Client: What is the target?

Consultant: A winged helix-turn-helix transcriptional regulator from Pyramidobacter porci, possibly just one domain of it.

Client: Here is its sequence: MEHLVLFKALADGTRLKIVRLLLEHRRCVRALARELELSEAAVSQHLKVLREADIVIGQRRGYFMHYDVDRRTLQDLARGIGDLGAVGRACPPDERSCPNAGARCRSDFSTDDGRETKEERQ

And here is the starting minibinder, 70 residues long: SEVEILFSVAKGFIAEFKEAKNKGEKDDAEIFFSLLVELTSFAARWFKENGLDEELKRFLRIVREELKSS

Predicted structure:
Amino acid sequence: MEHLVLFKALADGTRLKIVRLLLEHRRCVRALARELELSEAAVSQHLKVLREADIVIGQRRGYFMHYDVDRRTLQDLARGIGDLGAVGRACPPDERSCPNAGARCRSDFSTDDGRETKEERQ
Amino acid sequence: SEVEILFSVAKGFIAEFKEAKNKGEKDDAEIFFSLLVELTSFAARWFKENGLDEELKRFLRIVREELKSS
């Protein structure tokens, strides 16, 4: 969706702290509430915002829901779907102008995204 | 407003980057720094599209100053 929607979900100090904590380890609501010194209800509301933006995912682990960051969502936000052309440092962008780009870019990061200009595996 | 959101996100990313860096959480610090870089690119385009050149100047100055202090 819009990048602004994702940035709106991250435009809160508490939600950013939740993201940071979840980047270290997945956690349940109770653990987050304890670490942030907030009620479980307040944390749940923040998690709802983050989930609706696809920044975190909830998974049932035993009796509790555990939350984790969707790193692909953060990486896609950071690169901007459709604006990848400015990222090309030593690797050619998805222009396919270098037959060996995979070997070099594979050691860096360009083609491991699997994103090309028109090919959708879906 | 969207202007305040972009400033708030930038300050938040910088704060979380600094906290992760101080704690030795290198991977987390790299993630927040990468998010800040991409936010800055997005914000520059967004400010220009909305005719907010003065806010863009202020945004870039704040980002630079906060990063230099870390």

Where is the site?

Consultant: It is mostly helical, spanning the target's H3 to E24 and the stretch around L74 to A78. Leucines and F7 offer nonpolar surface, interspersed with charged residues such as K8, R20 and E24. All structures and outcomes here are inferred from a model's predictions, and none is measured.

Client: Each step modifies the parent sequence, the best design so far. What happens with I5V and E38A?

Consultant: The modelled interface improves, and both are carried forward. In the binder's first helix, V5 rests against the target's K8 as isoleucine did. In the second, A38 keeps the target's A78 and trades R79 for I81. A small, uncharged residue may suit that nonpolar spot, but the substitutions arrive together, so neither can take the credit.

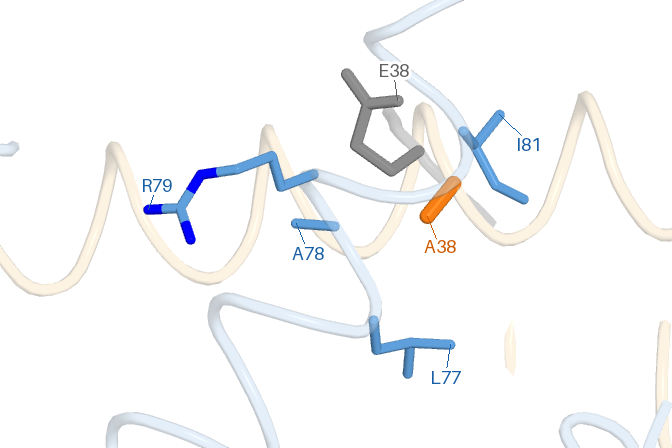
E38A beside the target's L77, A78, R79 and I81, with the old side chain gray, the new one orange and target residues blue. Throughout, dashed lines are the polar contacts of just the one model drawn; only those that persist from model to model count as bonds in the text.

Client: What about K68R?

Consultant: Predicted binding is essentially unchanged, so the parent stays. This third-helix position keeps its positive charge, and neither side chain makes steady contact with the target.

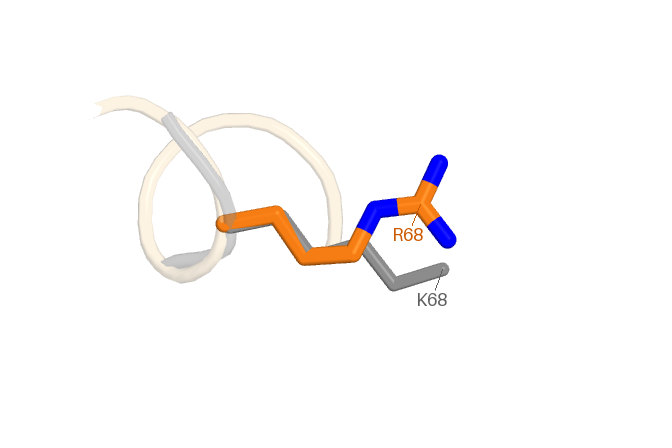
K68R, with the old binder laid onto the new pose and no target residue close enough to draw.

Client: And L39V, in the second helix?

Consultant: Computed binding goes up, and V39 joins the parent sequence. Like leucine, it lies against the target's F7. The binder shifts, and its V9 now reaches the target's L10, so the shorter side chain may let the helices settle more snugly.

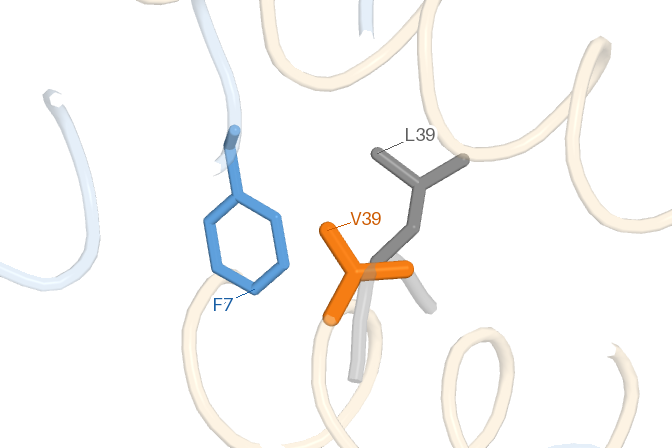
L39V next to the target's F7.

Client: How do G12I, E30K, F32W and S41Q fare together?

Consultant: The modelled interface deteriorates sharply, and the parent is kept. The binder adopts a different pose. F32 lay against the target's R20 and L23, whereas W32 meets G13 and L16. Binder G12 only grazed the target's L16, while I12 presses on A11. Q41 brushes the target's I81, and position 30 makes no steady contact. Added bulk at 12 or 32 could be displacing the binder.

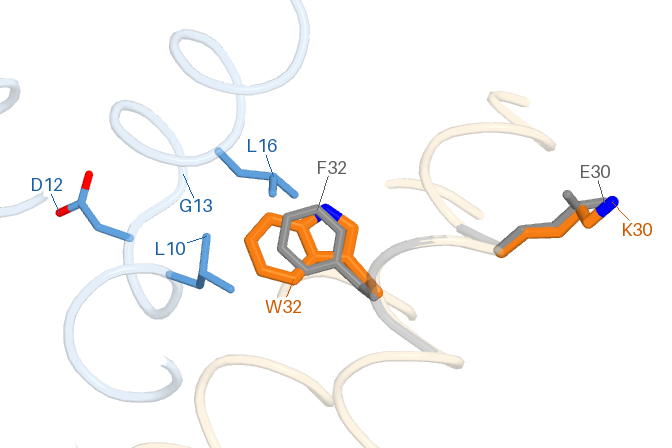
F32W and E30K with the target's L10, D12, G13 and L16, the old binder laid onto the new pose.

Client: What do E19Q, R45Y, R64K and L67W do?

Consultant: That variant is less likely to bind, by the model, and is dropped. Neutral Q19 gives up glutamate's salt bridge and packing with the target's R20, and binder V9 loses L10. Y45 just skims the target's L84, while 64 and 67 have no steady contacts. Either loss could matter.

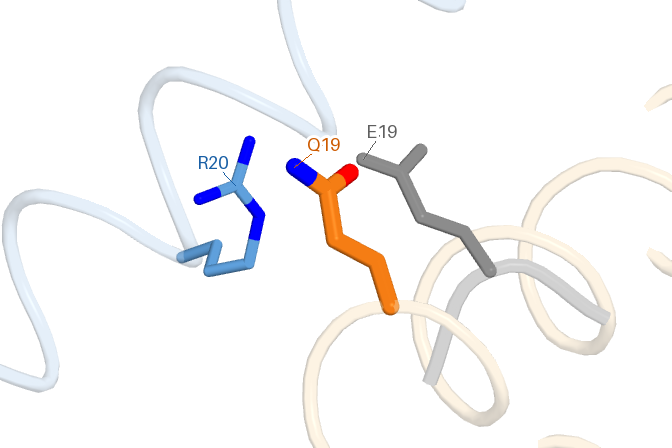
E19Q beside the target's R20.

Client: And V5T, K26D, I31F and S41T?

Consultant: Predicted binding is reduced, so none is kept. The more polar T5 holds the target's K8 but loses F7. F31 adds the target's L74 to L23, T41 gains I81, and position 26 stays out of contact. Meanwhile, binder V9 loses L10 and F32 loses L23, so the new packing may come at the expense of the old.

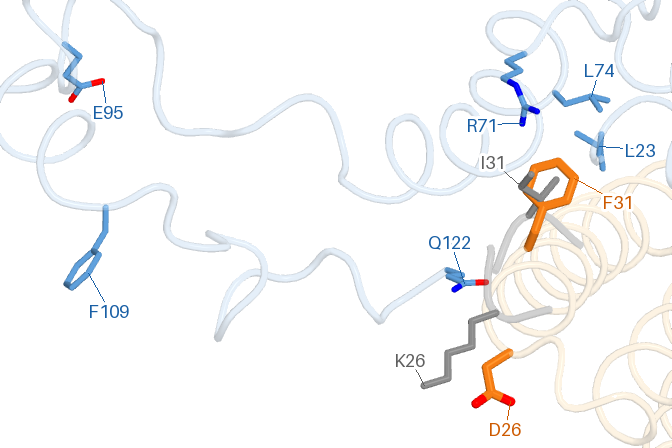
I31F and K26D with target residues including L23, R71 and L74.

Client: What does a hydroxyl do, in F42Y?

Consultant: Computed binding holds about level, and the parent stands. Either ring sits against the target's H3, L4 and F7, suggesting that the hydroxyl is tolerated. Elsewhere, binder L35 gains the target's L74, and E19 loses its salt bridge to R20.

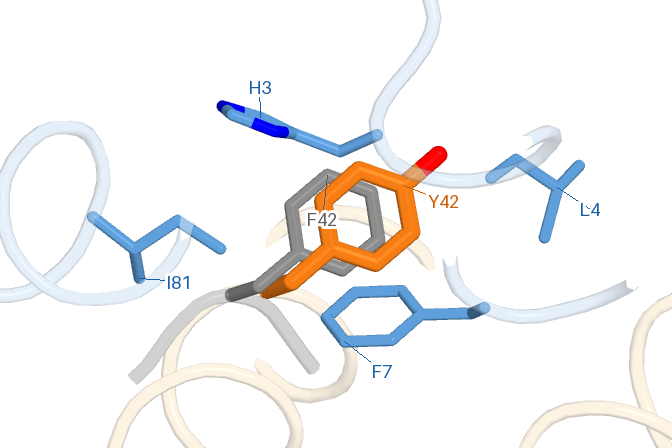
F42Y among the target's H3, L4, F7 and I81.

Client: What follows from G12I, E16H, F17N and S34I?

Consultant: The variant is far less likely to bind, by the model, and is discarded. There is no reliable pose from which to read new contacts. In the parent, E16 lies on the target's L16 and pairs with R20, G12 and S34 graze L16 and A78 respectively, and F17 has no steady partner. Crowding at 12 and losing the charge at 16 are both plausible causes.

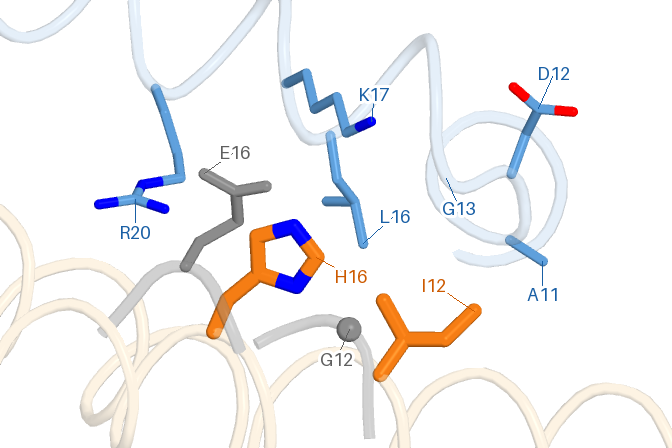
E16H and G12I with target residues including A11, L16, K17 and R20.

Client: How about L6Y with R64K?

Consultant: The modelled interface deteriorates, and the parent remains. Y6 packs against the target's L4 and F7, which leucine only brushed, and position 64 stays out of contact. However, binder V9 loses L10 and F42 loses L4. The larger ring may nudge its neighbors out of place.

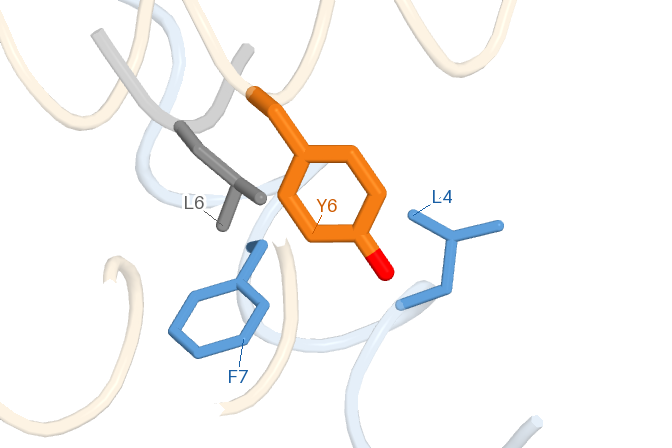
L6Y against the target's L4 and F7.

Client: And F17W alone?

Consultant: Predicted binding is about the same, so it is not adopted. Neither ring at this first-helix position steadily touches the target, which probably explains the indifference.

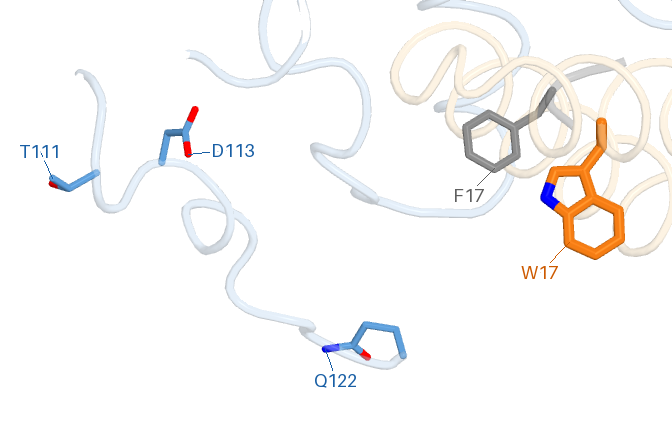
F17W with the target's T111, D113 and Q122.

Client: What comes of F32I, A44I, L60V and R64M?

Consultant: Computed binding goes down steeply, and all are left behind. I32 keeps the target's R20 but loses L23, and binder F13 comes off F7. The other positions have no steady target contacts, though they might affect the binder's fold. Both replacements of F32 accompany large drops, which hints that phenylalanine fits best, but neither occurs alone.

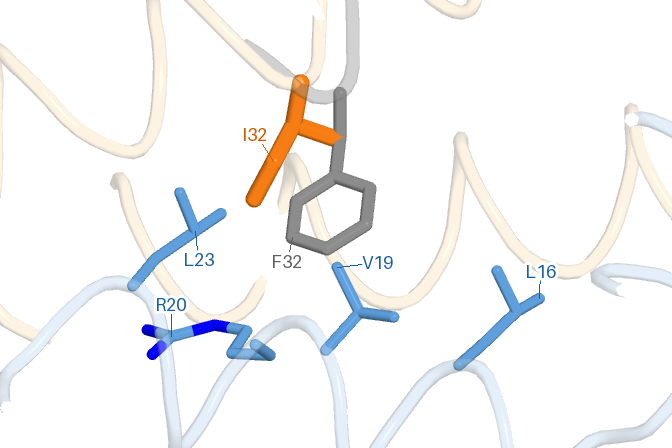
F32I near the target's L16, V19, R20 and L23.

Client: What about A38M?

Consultant: Predicted binding is reduced, so alanine stays. Methionine reaches beyond the target's A78 to L77 and F7. Binder L6 also gains F7, but F13 loses it. The long side chain seems to disturb the packing around that ring, despite making more contacts itself.

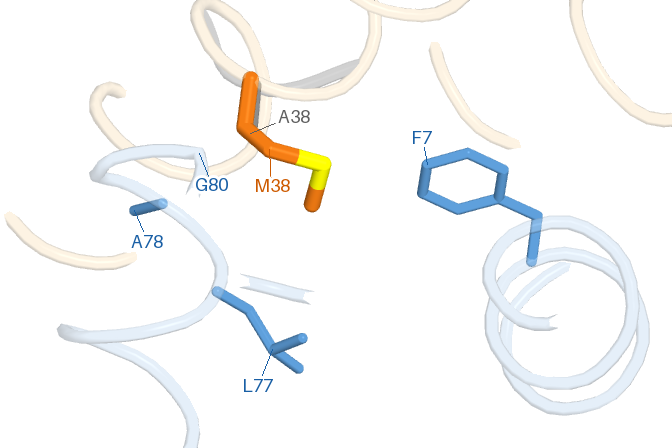
A38M with the target's F7, L77, A78 and G80, the old binder laid onto the new pose.

Client: Does the charge reversal D27R matter?

Consultant: The modelled interface is practically unchanged, and so the parent stays. Neither residue at this second-helix position has a steady target partner, so its charge apparently matters little.

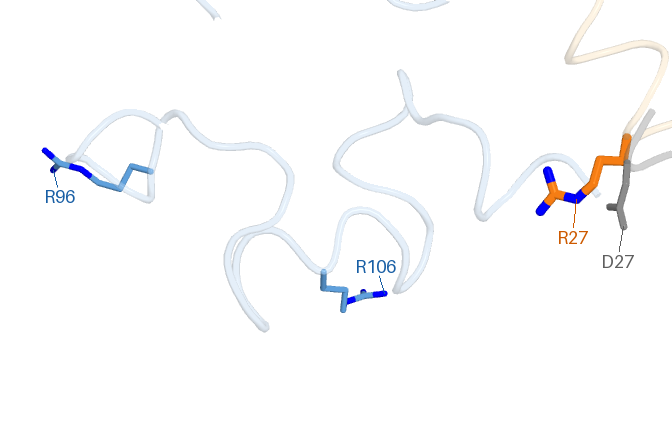
D27R with the target's R96 and R106.

Client: And G12D?

Consultant: Computed binding goes down a long way, and glycine is retained. Aspartate, like glycine, only skims the target's L16, and binder A38 gains L77, so the contacts don't explain the drop. Since isoleucine here also accompanies large losses, I infer that there is little room for a side chain.

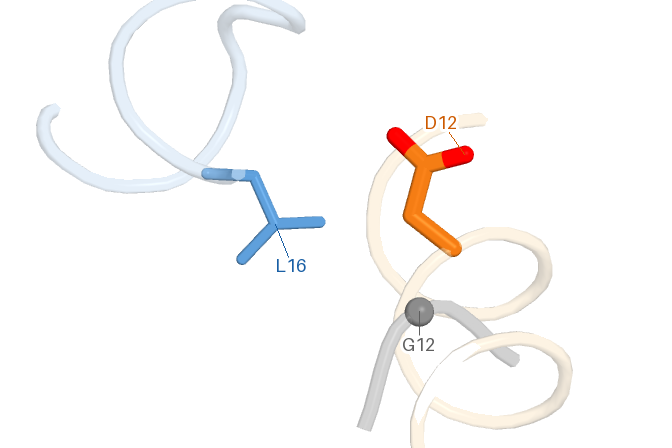
G12D beside the target's L16.

Client: What happens with L6I, K26H, F33Y and L35R?

Consultant: Predicted binding is greatly reduced, and the parent carries on. The model cannot place this variant with confidence. In the parent, L35 rests on the target's L77, L6 brushes L4 and F7, and 26 and 33 have no steady contacts. Putting arginine's charge against a leucine is a likely culprit, though it is not isolated.

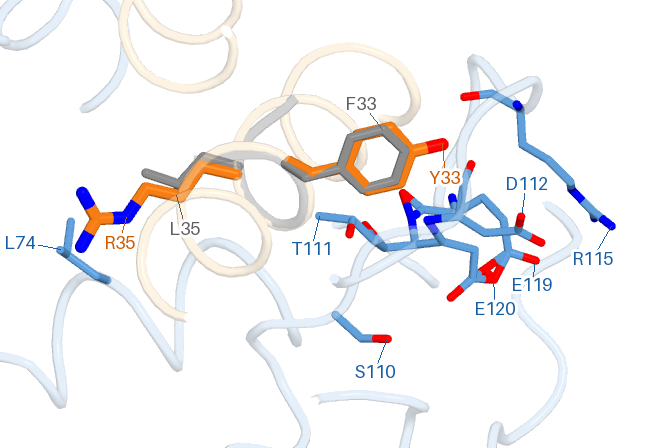
F33Y and L35R laid onto the earlier design's pose, with target residues including L74, D112 and R115.

Client: And G12V, S34H, F42Y and R45K?

Consultant: By the model, this one is much less likely to bind, and it is set aside. No dependable pose emerges. F42Y was tolerated alone, and the parent's S34 and R45 have little or no contact with the target. Suspicion falls on G12V, which again adds a side chain near the target's L16.

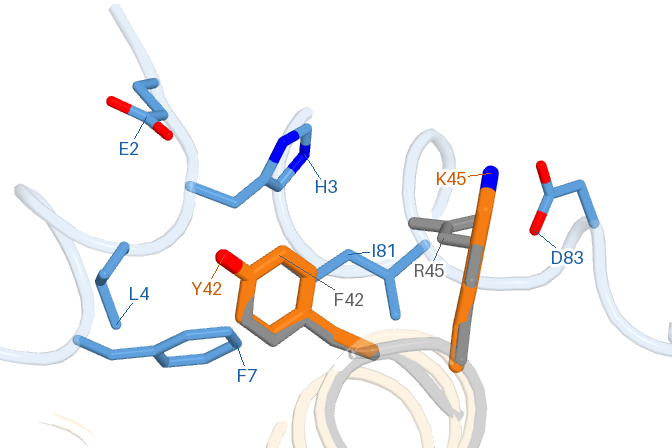
F42Y and R45K laid onto the earlier design's pose, with target residues including H3, L4, F7 and I81.

Client: What do E16L, K26F, F33T and A38M give?

Consultant: The modelled interface deteriorates, so none is kept. The new leucine touches the target's L16 and R20 but cannot form glutamate's salt bridge. M38 again reaches the target's F7 and L77 while binder F13 loses F7. Positions 26 and 33 stay out of contact, though binder D28 and I31 pick up the target's R71. A38M was unfavorable alone and may be enough to explain this.

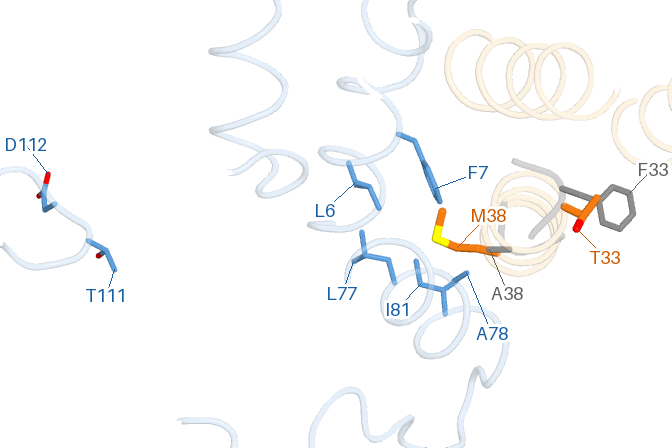
A38M and F33T with target residues including F7, L77, A78 and I81.

Client: What about D28I, in the second helix?

Consultant: Predicted binding is greatly improved, and I28 enters the parent sequence. Aspartate sat close to the target's E24, negative against negative. Isoleucine packs against both E24 and L23, so it probably removes a repulsion while covering nonpolar surface. Binder E16 also gains packing on the target's R20, and the improvement comes despite E19 losing its salt bridge there.

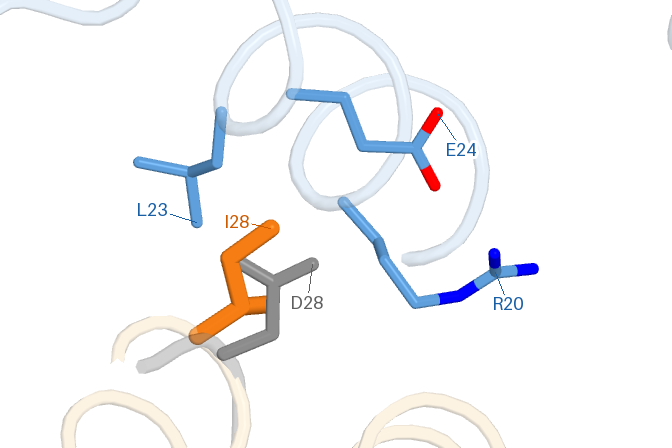
D28I beside the target's R20, L23 and E24.

Client: And S8R, E19V, I31L and A38S?

Consultant: Computed binding goes up, and all are carried forward. R8 lies against the target's A11, which serine hardly reached. V19 keeps the packing on R20, and L31 adds L74 to L23. S38 stays small, retains the target's A78, loses I81 and hydrogen-bonds to the backbone of L77. Binder V5 loses F7, and E16 loses its packing on R20. Any of the gains could be responsible.

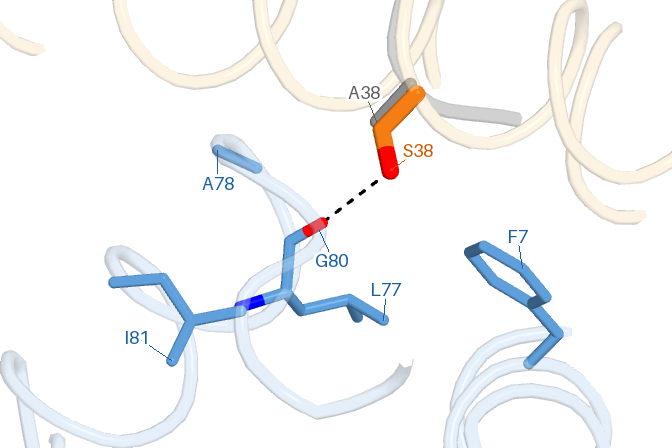
A38S with the target's F7, L77, A78, G80 and I81.

Client: Which design is best overall?

Consultant: That one. It carries I5V, S8R, E19V, D28I, I31L, E38S and L39V relative to the start, with much improved predicted binding and a confidently modelled interface.

Its sequence is: SEVEVLFRVAKGFIAEFKVAKNKGEKDIAELFFSLLVSVTSFAARWFKENGLDEELKRFLRIVREELKSS

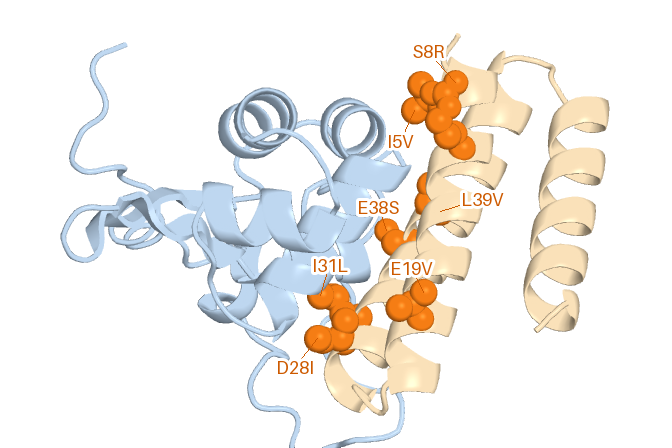
The final complex, with the target pale blue, the binder pale orange and side chains that differ from the start as orange spheres.

Client: So what does this target want from a binder?

Consultant: The predictions favor close nonpolar packing from the binder's first two helices. Binder V9, F13, V39 and an aromatic residue at 42 surround the target's F7, with valine preferred to leucine at 39. Binder I28, L31 and F32 cover the target's L23, and L35 meets L77 and A78. The clearest gain comes from a hydrophobic residue at 28 in place of an acid facing the target's E24.

They also favor glycine at 12 and a small residue at 38. Binder E2 and E16 keep salt bridges to the target's K8 and R20, though neither is tested alone, while the one from position 19 appears dispensable.

Avoid side chains at 12 and long ones at 38. On weaker evidence from combined substitutions, avoid bulk at 6, charge at 35 and replacing F32. Single substitutions at 17, 27 and 68, which lack steady target contacts, leave predicted binding about where it was.